Design review of a minibinder against a nuclear transport factor 2 family protein

The target was a nuclear transport factor 2 family protein from Actinomycetes.

Target sequence: MTHPAADRLADAINRHDLDALTACFAPGYATTFPAHPSRSFTGRDQVRSNWEKLFAAFPDIKATVTGVARTDDGVWAEWEFDGSGPDGARFHQRGVIVMVVEGELIARTRFYMEPVDAPQP

Starting minibinder sequence: SAEDLRRLLALLFFAFQEAGIDALFEIMPSSSDDDGDPESYFRAMRRRLRRYMERHPEFHFLLEELDEIV

Computed backbone of the complex, before any changes:
């Protein structure tokens, strides 16, 4: 099961296409992280900057939409992000992003993403 | 400078693993922060990492190694 707004974003992320990625978001985009309120921000330029850093740090990073629940104004999408760095580092996240979609653009999100535990040495 | 880059990245990813994604976003330069050359980007990253570690006492033990990186 899929949703076009989530699929477009995942495709842009997986192509490492910063312009396409930024274009998925509304100019007035806003996001919150309810479990980490200090991470909240506005503006799609910050989205671009954050992903630019992720692509630089994790050149193989990929995104998968693993589930969706459609709502009247968007989608609750289950996501996985996975990337590895040059010294064995890993960016591995699973969770839900609540997405409000206006037209074809992501206007607001709430992030419930968590790092995936690795086996401890 | 390839060795220096590896050492710098190792410290950056250590901070990321210990403090999470907020550390990575604070330390990594954006394209608007460099002059379009690799040395400018490297220097920006080292400066940001040092500033981050100075503000976070749990990383103070790494400042000597960081200062050895050109």
């Amino acid at each position: 099961m899929t949703h076009p707004a989530a699929d477009r974003l995942a495709d842009a992320i997986n192509r490492h296409d910063l312009d396409a990625l930024t274009a998925c978001f509304a100019p007035g985009y806003a996001t919150t992280f309810p479990a980490h309120p200090s991470r909240s921000f506005t503006g799609r330029d910050q989205v671009r900057s954050n992903w630019e850093k992720l692509f630089a740090a994790f050149p193989d990073i990929k995104a998968t939409v693993t589930g969706v629940a459609r709502t009247d104004d968007g989608v609750w999408a289950e996501w996985e992000f996975d990337g590895s760095g040059p010294d064995g580092a890993r960016f591995h996240q699973r969770g839900v992003i609540v997405m409000v979609v206006e037209g074809e653009l992501i206007a607001r999100t709430r992030f419930y993403m968590e790092p995936v535990d690795a086996p401890q040495p | 400078s390839a060795e220096d880059l590896r050492r710098l990245l190792a410290l950056l990813f250590f901070a990321f693993q210990e403090a999470g994604i907020d550390a990575l976003f604070e330390i990594m330069p954006s394209s608007s922060d460099d002059d379009g050359d690799p040395e400018s980007y490297f220097r920006a990253m080292r400066r940001r990492l040092r500033r981050y570690m100075e503000r976070h006492p749990e990383f103070h033990f790494l400042l000597e190694e960081l200062d050895e990186i050109v």

All structures and binding changes were computed, and none was checked by experiment.

Round 1 tried F13W+M28E+S30R+S31K. Binder Phe13 had rested against target Ala57, Phe58, Pro86 and Ala89. In the binder's loop, Met28 had packed and made a backbone hydrogen bond with target Lys53, Ser30 had grazed target Ser49 and Lys53, and Ser31 had hydrogen-bonded to target Glu52. Computationally, the variant bound far less favorably than the start, which remained the working design. No reliable pose emerged, and no single swap could be blamed.

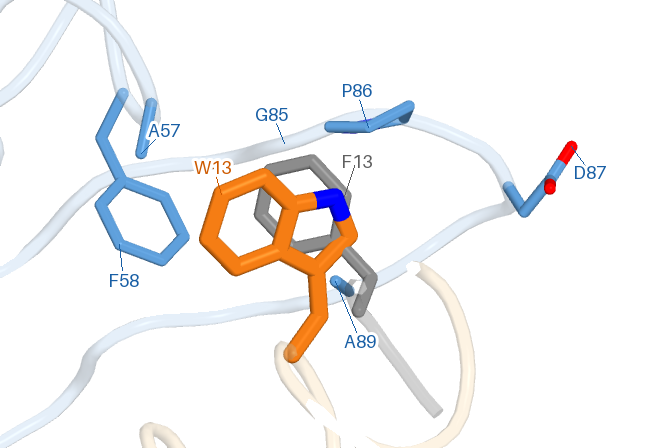
F13W near target Ala57, Phe58, Pro86 and Ala89, with the old side chain gray, the new one orange and target residues blue. Throughout, dashed lines are the polar contacts of just the one model drawn; the text counts only contacts that most of the models share.

Round 2 made D22N in the binder's second helix, where Asp22 had formed a salt bridge with target Arg39. The swap was predicted to impair binding severely, and the binder could not be placed with confidence. Asparagine has nearly the shape of aspartate without its charge, so the charge was probably what mattered.

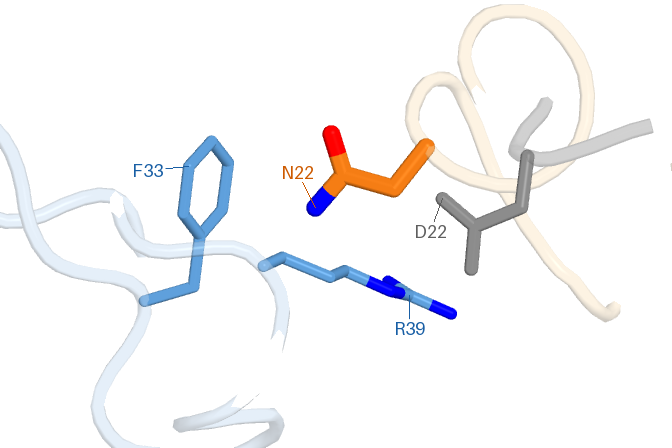
D22N with target Phe33 and Arg39.

Round 3 introduced F16Q in the first helix, where binder Phe16 had lain against target Phe58 and Phe91. With it in place, the modelled binder underperformed the working design. Its pose was uncertain, but a flexible, polar glutamine was likely a poor substitute for a ring beside two aromatic side chains.

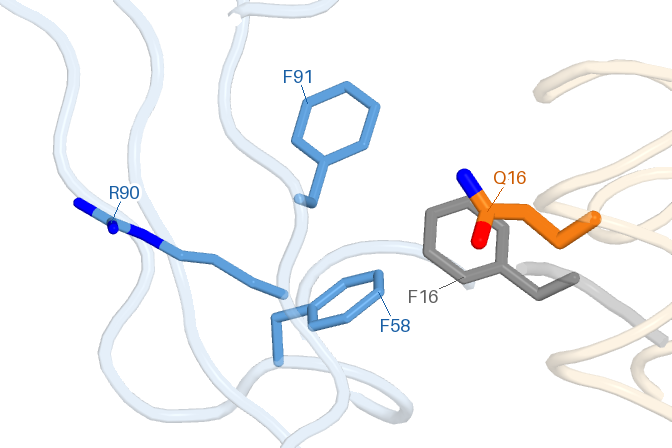
F16Q with target Phe58, Arg90 and Phe91.

Round 4 tested M28L, replacing the binder methionine that had packed and hydrogen-bonded with target Lys53. The prediction placed it far below the working design, with no dependable pose. Both residues are hydrophobic, which suggested that methionine's longer, unbranched shape mattered here.

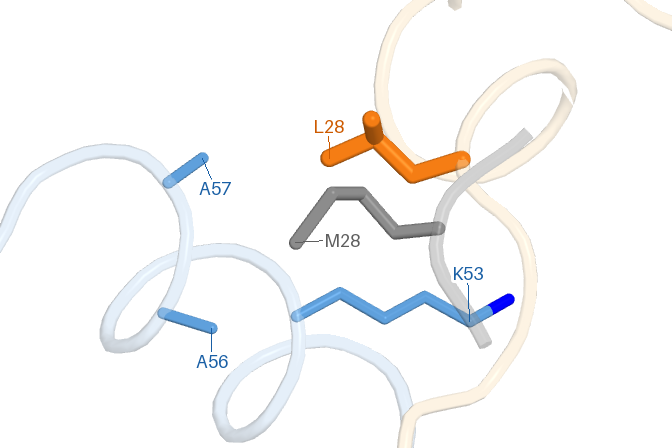
M28L with target Lys53, Ala56 and Ala57.

Round 5 tried F16Y, adding a hydroxyl to the binder ring that met target Phe58 and Phe91. Computationally, this variant bound more favorably, and it became the working design. Tyr16 kept target Phe58, exchanged Phe91 for Ala89 and Arg90, and hydrogen-bonded to the Arg90 backbone. The gain plausibly came from adding a polar anchor while preserving aromatic packing.

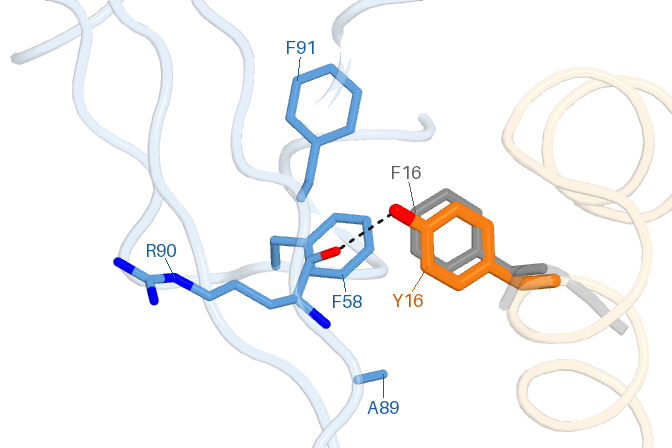
F16Y with target Phe58, Ala89, Arg90 and Phe91.

Round 6 combined F13W+Y16E+Q17W+L24P. Binder Phe13, Tyr16 and Leu24 had all touched target Phe58, while binder Gln17 had met target Ala89 and hydrogen-bonded to the backbone of target Asp87. Together, the swaps greatly impaired predicted binding and left no trustworthy pose. Losing the ring at 16 and putting proline into a helix were both plausible causes, though neither was isolated.

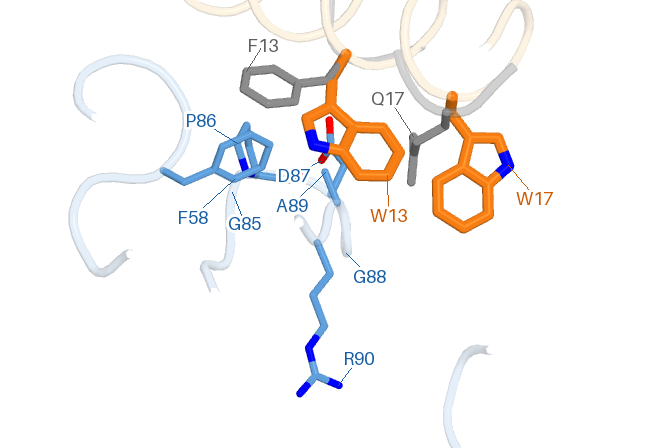
F13W+Q17W laid onto the earlier design's pose, near target Phe58, Pro86, Asp87 and Ala89.

Round 7 made A15I+R51S in the binder's first and third helices, where neither residue had touched the target consistently. With the pair in place, the binder was predicted to outperform the working design, and both swaps were carried forward. Ile15 and Ser51 made no lasting contact either, so the contacts did not explain the gain.

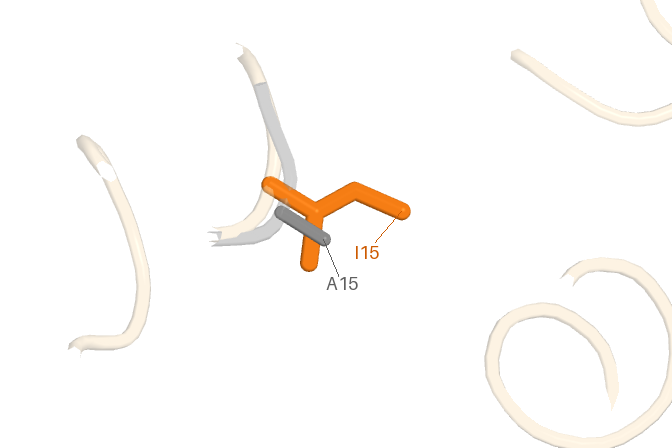
A15I, with no target residue near enough to draw.

Round 8 applied Y16F, removing the binder hydroxyl from the residue that bonded to the backbone of target Arg90. The calculation put it below the working design. Phe16 returned to target Phe58 and Phe91 without the hydrogen bond, mirroring round 5 and supporting the inference that the hydroxyl contributed.

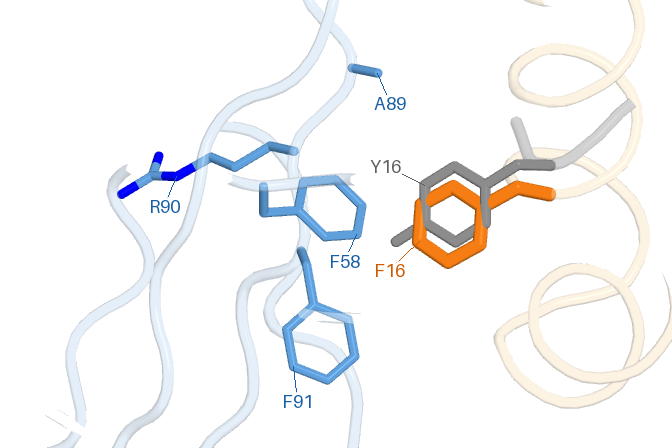
Y16F with target Phe58, Ala89, Arg90 and Phe91.

Round 9 tried Q17R+L24I+S30T+Y41A. On the binder, Gln17 had touched target Ala89, Leu24 had sat against target Ala57 and Phe58, Ser30 had brushed target Ser49 and Lys53, and Tyr41 had lacked a regular partner. Computationally, the variant bound more favorably and became the working design.

Arg17 hydrogen-bonded to the backbone of target Asp87, Ile24 lay against target Lys53 and Ala57, and Thr30 against target Glu52 and Lys53. Binder Ile21 also reached target Leu54, and binder Ser31 added a backbone hydrogen bond with target Glu52. Target Lys53 lost its hydrogen bond with binder Met28, but no longer sat near the like charge of binder Arg48. A closer loop fit and less repulsion may have helped, though the credit belonged to the set.

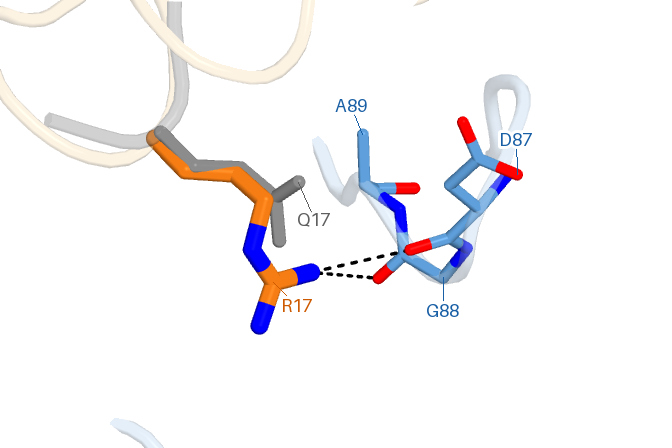
Q17R with target Asp87, Gly88 and Ala89.

Round 10 paired M28L+R48N. Binder Met28 now spanned target Lys53, Ala56 and Ala57, while binder Arg48 had no stable contact. Introducing the pair impaired predicted binding. Leu28 regained the backbone hydrogen bond with target Lys53 but lost Ala56, binder Thr30 picked up target Ser49, and Asn48 stayed unengaged. Thinner packing at 28 may have outweighed the additions.

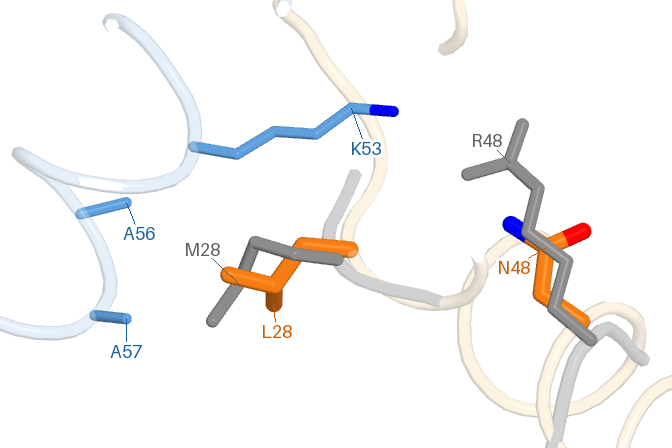
M28L+R48N with target Lys53, Ala56 and Ala57.

Round 11 combined Y16F+M28L+D34S+M53L. Binder Tyr16 had engaged target Phe58, Ala89 and Arg90, and binder Met28 the target helix around Lys53; binder Asp34 and Met53 had no regular partners. With these swaps, the modelled binder fell far short of the working design. No pose was reliable. Y16F and M28L had each been unfavorable alone, making them the likeliest causes.

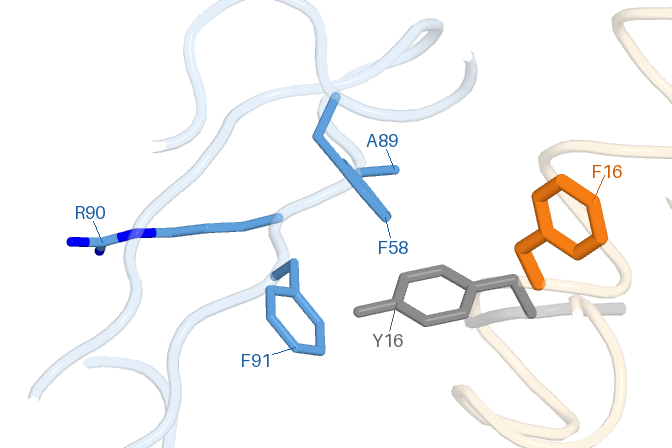
Y16F laid onto the earlier design's pose, near target Phe58, Ala89, Arg90 and Phe91.

Round 12 tested F25L+M28L. Binder Phe25 had packed against target Asn50, Lys53 and Leu54, with a backbone hydrogen bond to Lys53, beside binder Met28 on target Lys53, Ala56 and Ala57. The prediction placed the pair far below the working design. Leu25 kept the hydrogen bond but lost target Leu54, and binder Ile24 lost target Lys53, while Leu28 retained methionine's partners. The smaller side chain at 25 probably left space unfilled, although F25L was not tested alone.

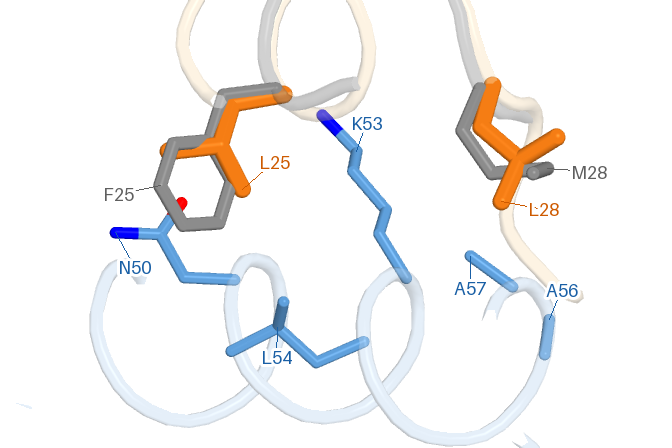
F25L+M28L with target Asn50, Lys53, Leu54, Ala56 and Ala57.

Round 13 made R46H in the third helix, where binder Arg46 had no persistent target contact. Computationally, the variant bound comparably to the working design and was not adopted. His46 was equally uninvolved, consistent with a position that mattered little to the interface.

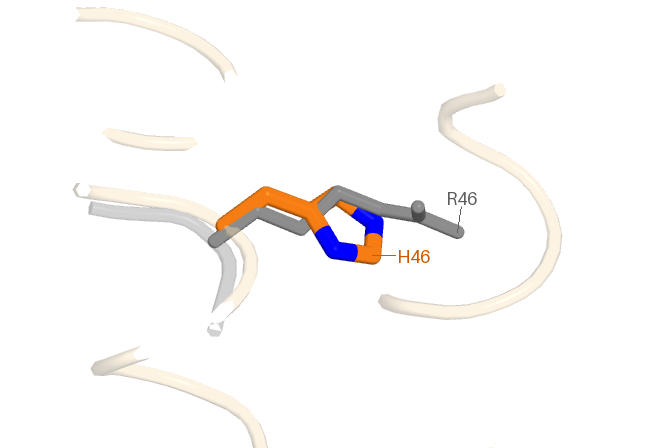
R46H, with no target residue near enough to draw.

Round 14 tried M28L+L49M, changing the binder methionine on target Lys53, Ala56 and Ala57 along with a binder leucine that had no steady partner. The swaps were predicted to weaken binding. Leu28 packed and hydrogen-bonded with target Lys53 but left both alanines, and Met49 found no partner. Binder Thr30 gained target Ser49, while target Lys53 lost binder Ile24 and came near binder Arg48 again. Reduced packing and renewed repulsion could both have contributed.

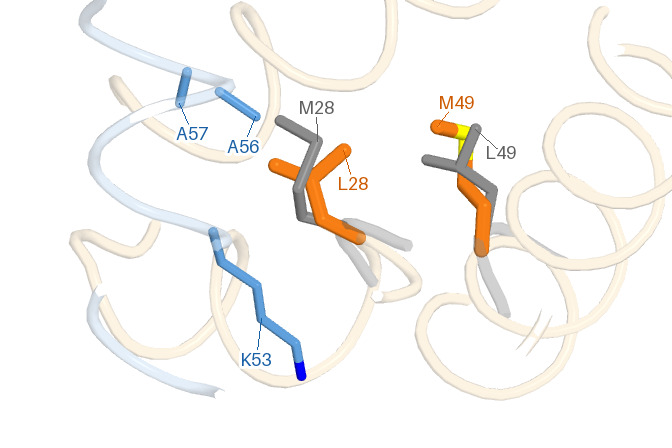
M28L+L49M with target Lys53, Ala56 and Ala57.

Round 15 applied M28L alone, with binder Met28 again starting against target Lys53, Ala56 and Ala57. The modelled binder underperformed the working design. Leu28 lost target Ala56, and binder Ile24 slipped off target Lys53. Together with round 4, this suggested that branched leucine fitted the target helix less well than flexible methionine, though no single lost contact accounted for every leucine variant.

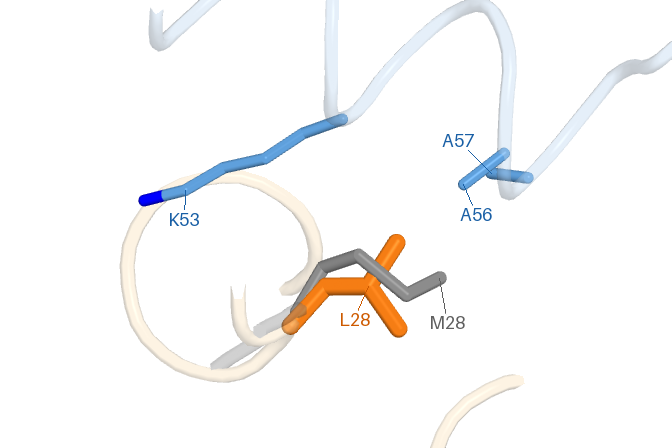
M28L beside target Lys53, Ala56 and Ala57.

Round 16 paired S31R+E39D. Binder Ser31 had made backbone and side-chain hydrogen bonds with target Glu52, while binder Glu39 had no consistent contact. The calculation put the variant about level with the working design, which was retained. Arg31 kept only the backbone bond, and Asp39 stayed unengaged. The serine hydroxyl therefore seemed dispensable, unless another effect of the pair offset its loss.

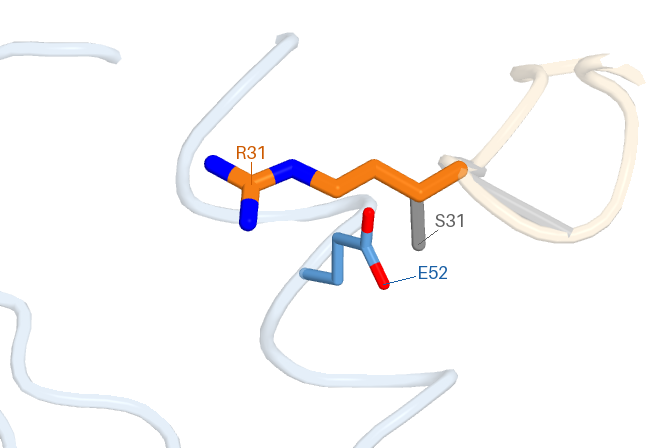
S31R with target Glu52.

Round 17 combined R17E+I24L+M28L+T30D. Binder Arg17 had bonded to the backbone of target Asp87, while binder Ile24, Met28 and Thr30 had together covered target Glu52, Lys53, Ala56 and Ala57. Computationally, the variant bound less favorably than the working design. Glu17 only skimmed target Ala89 and Arg90, Leu24 shifted to target Phe58, and Leu28 held only target Lys53. Asp30 touched target Lys53 and hydrogen-bonded to Ser49, but sat near negatively charged Glu52. That repulsion and the lost Asp87 bond may have hurt, but M28L alone had given a similar outcome.

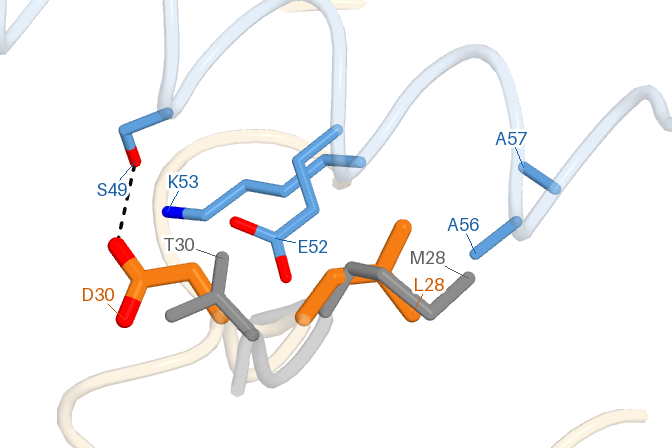
T30D+M28L with target Ser49, Glu52, Lys53, Ala56 and Ala57.

The best design was the one from round 9, carrying A15I+F16Y+Q17R+L24I+S30T+Y41A+R51S. It was predicted to bind far better than the start, with a confidently modelled interface.

Final sequence: SAEDLRRLLALLFFIYREAGIDAIFEIMPTSSDDDGDPESAFRAMRRRLRSYMERHPEFHFLLEELDEIV

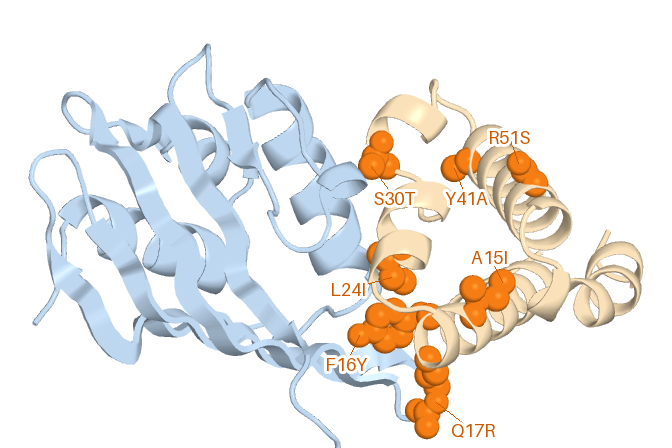
The final complex, with the target pale blue, the binder pale orange and side chains that differ from the start as orange spheres.

Overall, the predictions favored aromatic binder residues around target Phe58 and Ala89. These were Phe13, which was changed only alongside other positions, and a tyrosine at 16 that could also bond to the backbone of target Arg90. They favored a negative charge at binder position 22, opposite target Arg39. Along the target helix from Asn50 to Ala57, they favored a flexible methionine at 28 and probably a large ring at 25, with binder Ile21 bridging target Leu54 and Phe91.

Binder Arg17, Ile24 and Thr30 were supported only as a group with Ala41, and Ile15 and Ser51 only as a pair, while position 31 held target Glu52 through a backbone bond as either serine or arginine. The predictions argued most clearly against neutralizing binder Asp22, removing the ring or hydroxyl at 16, and placing leucine at 28. Leucine at 25, proline at 24 and acidic residues at 17 or 30 also warranted caution, although they appeared only in combinations.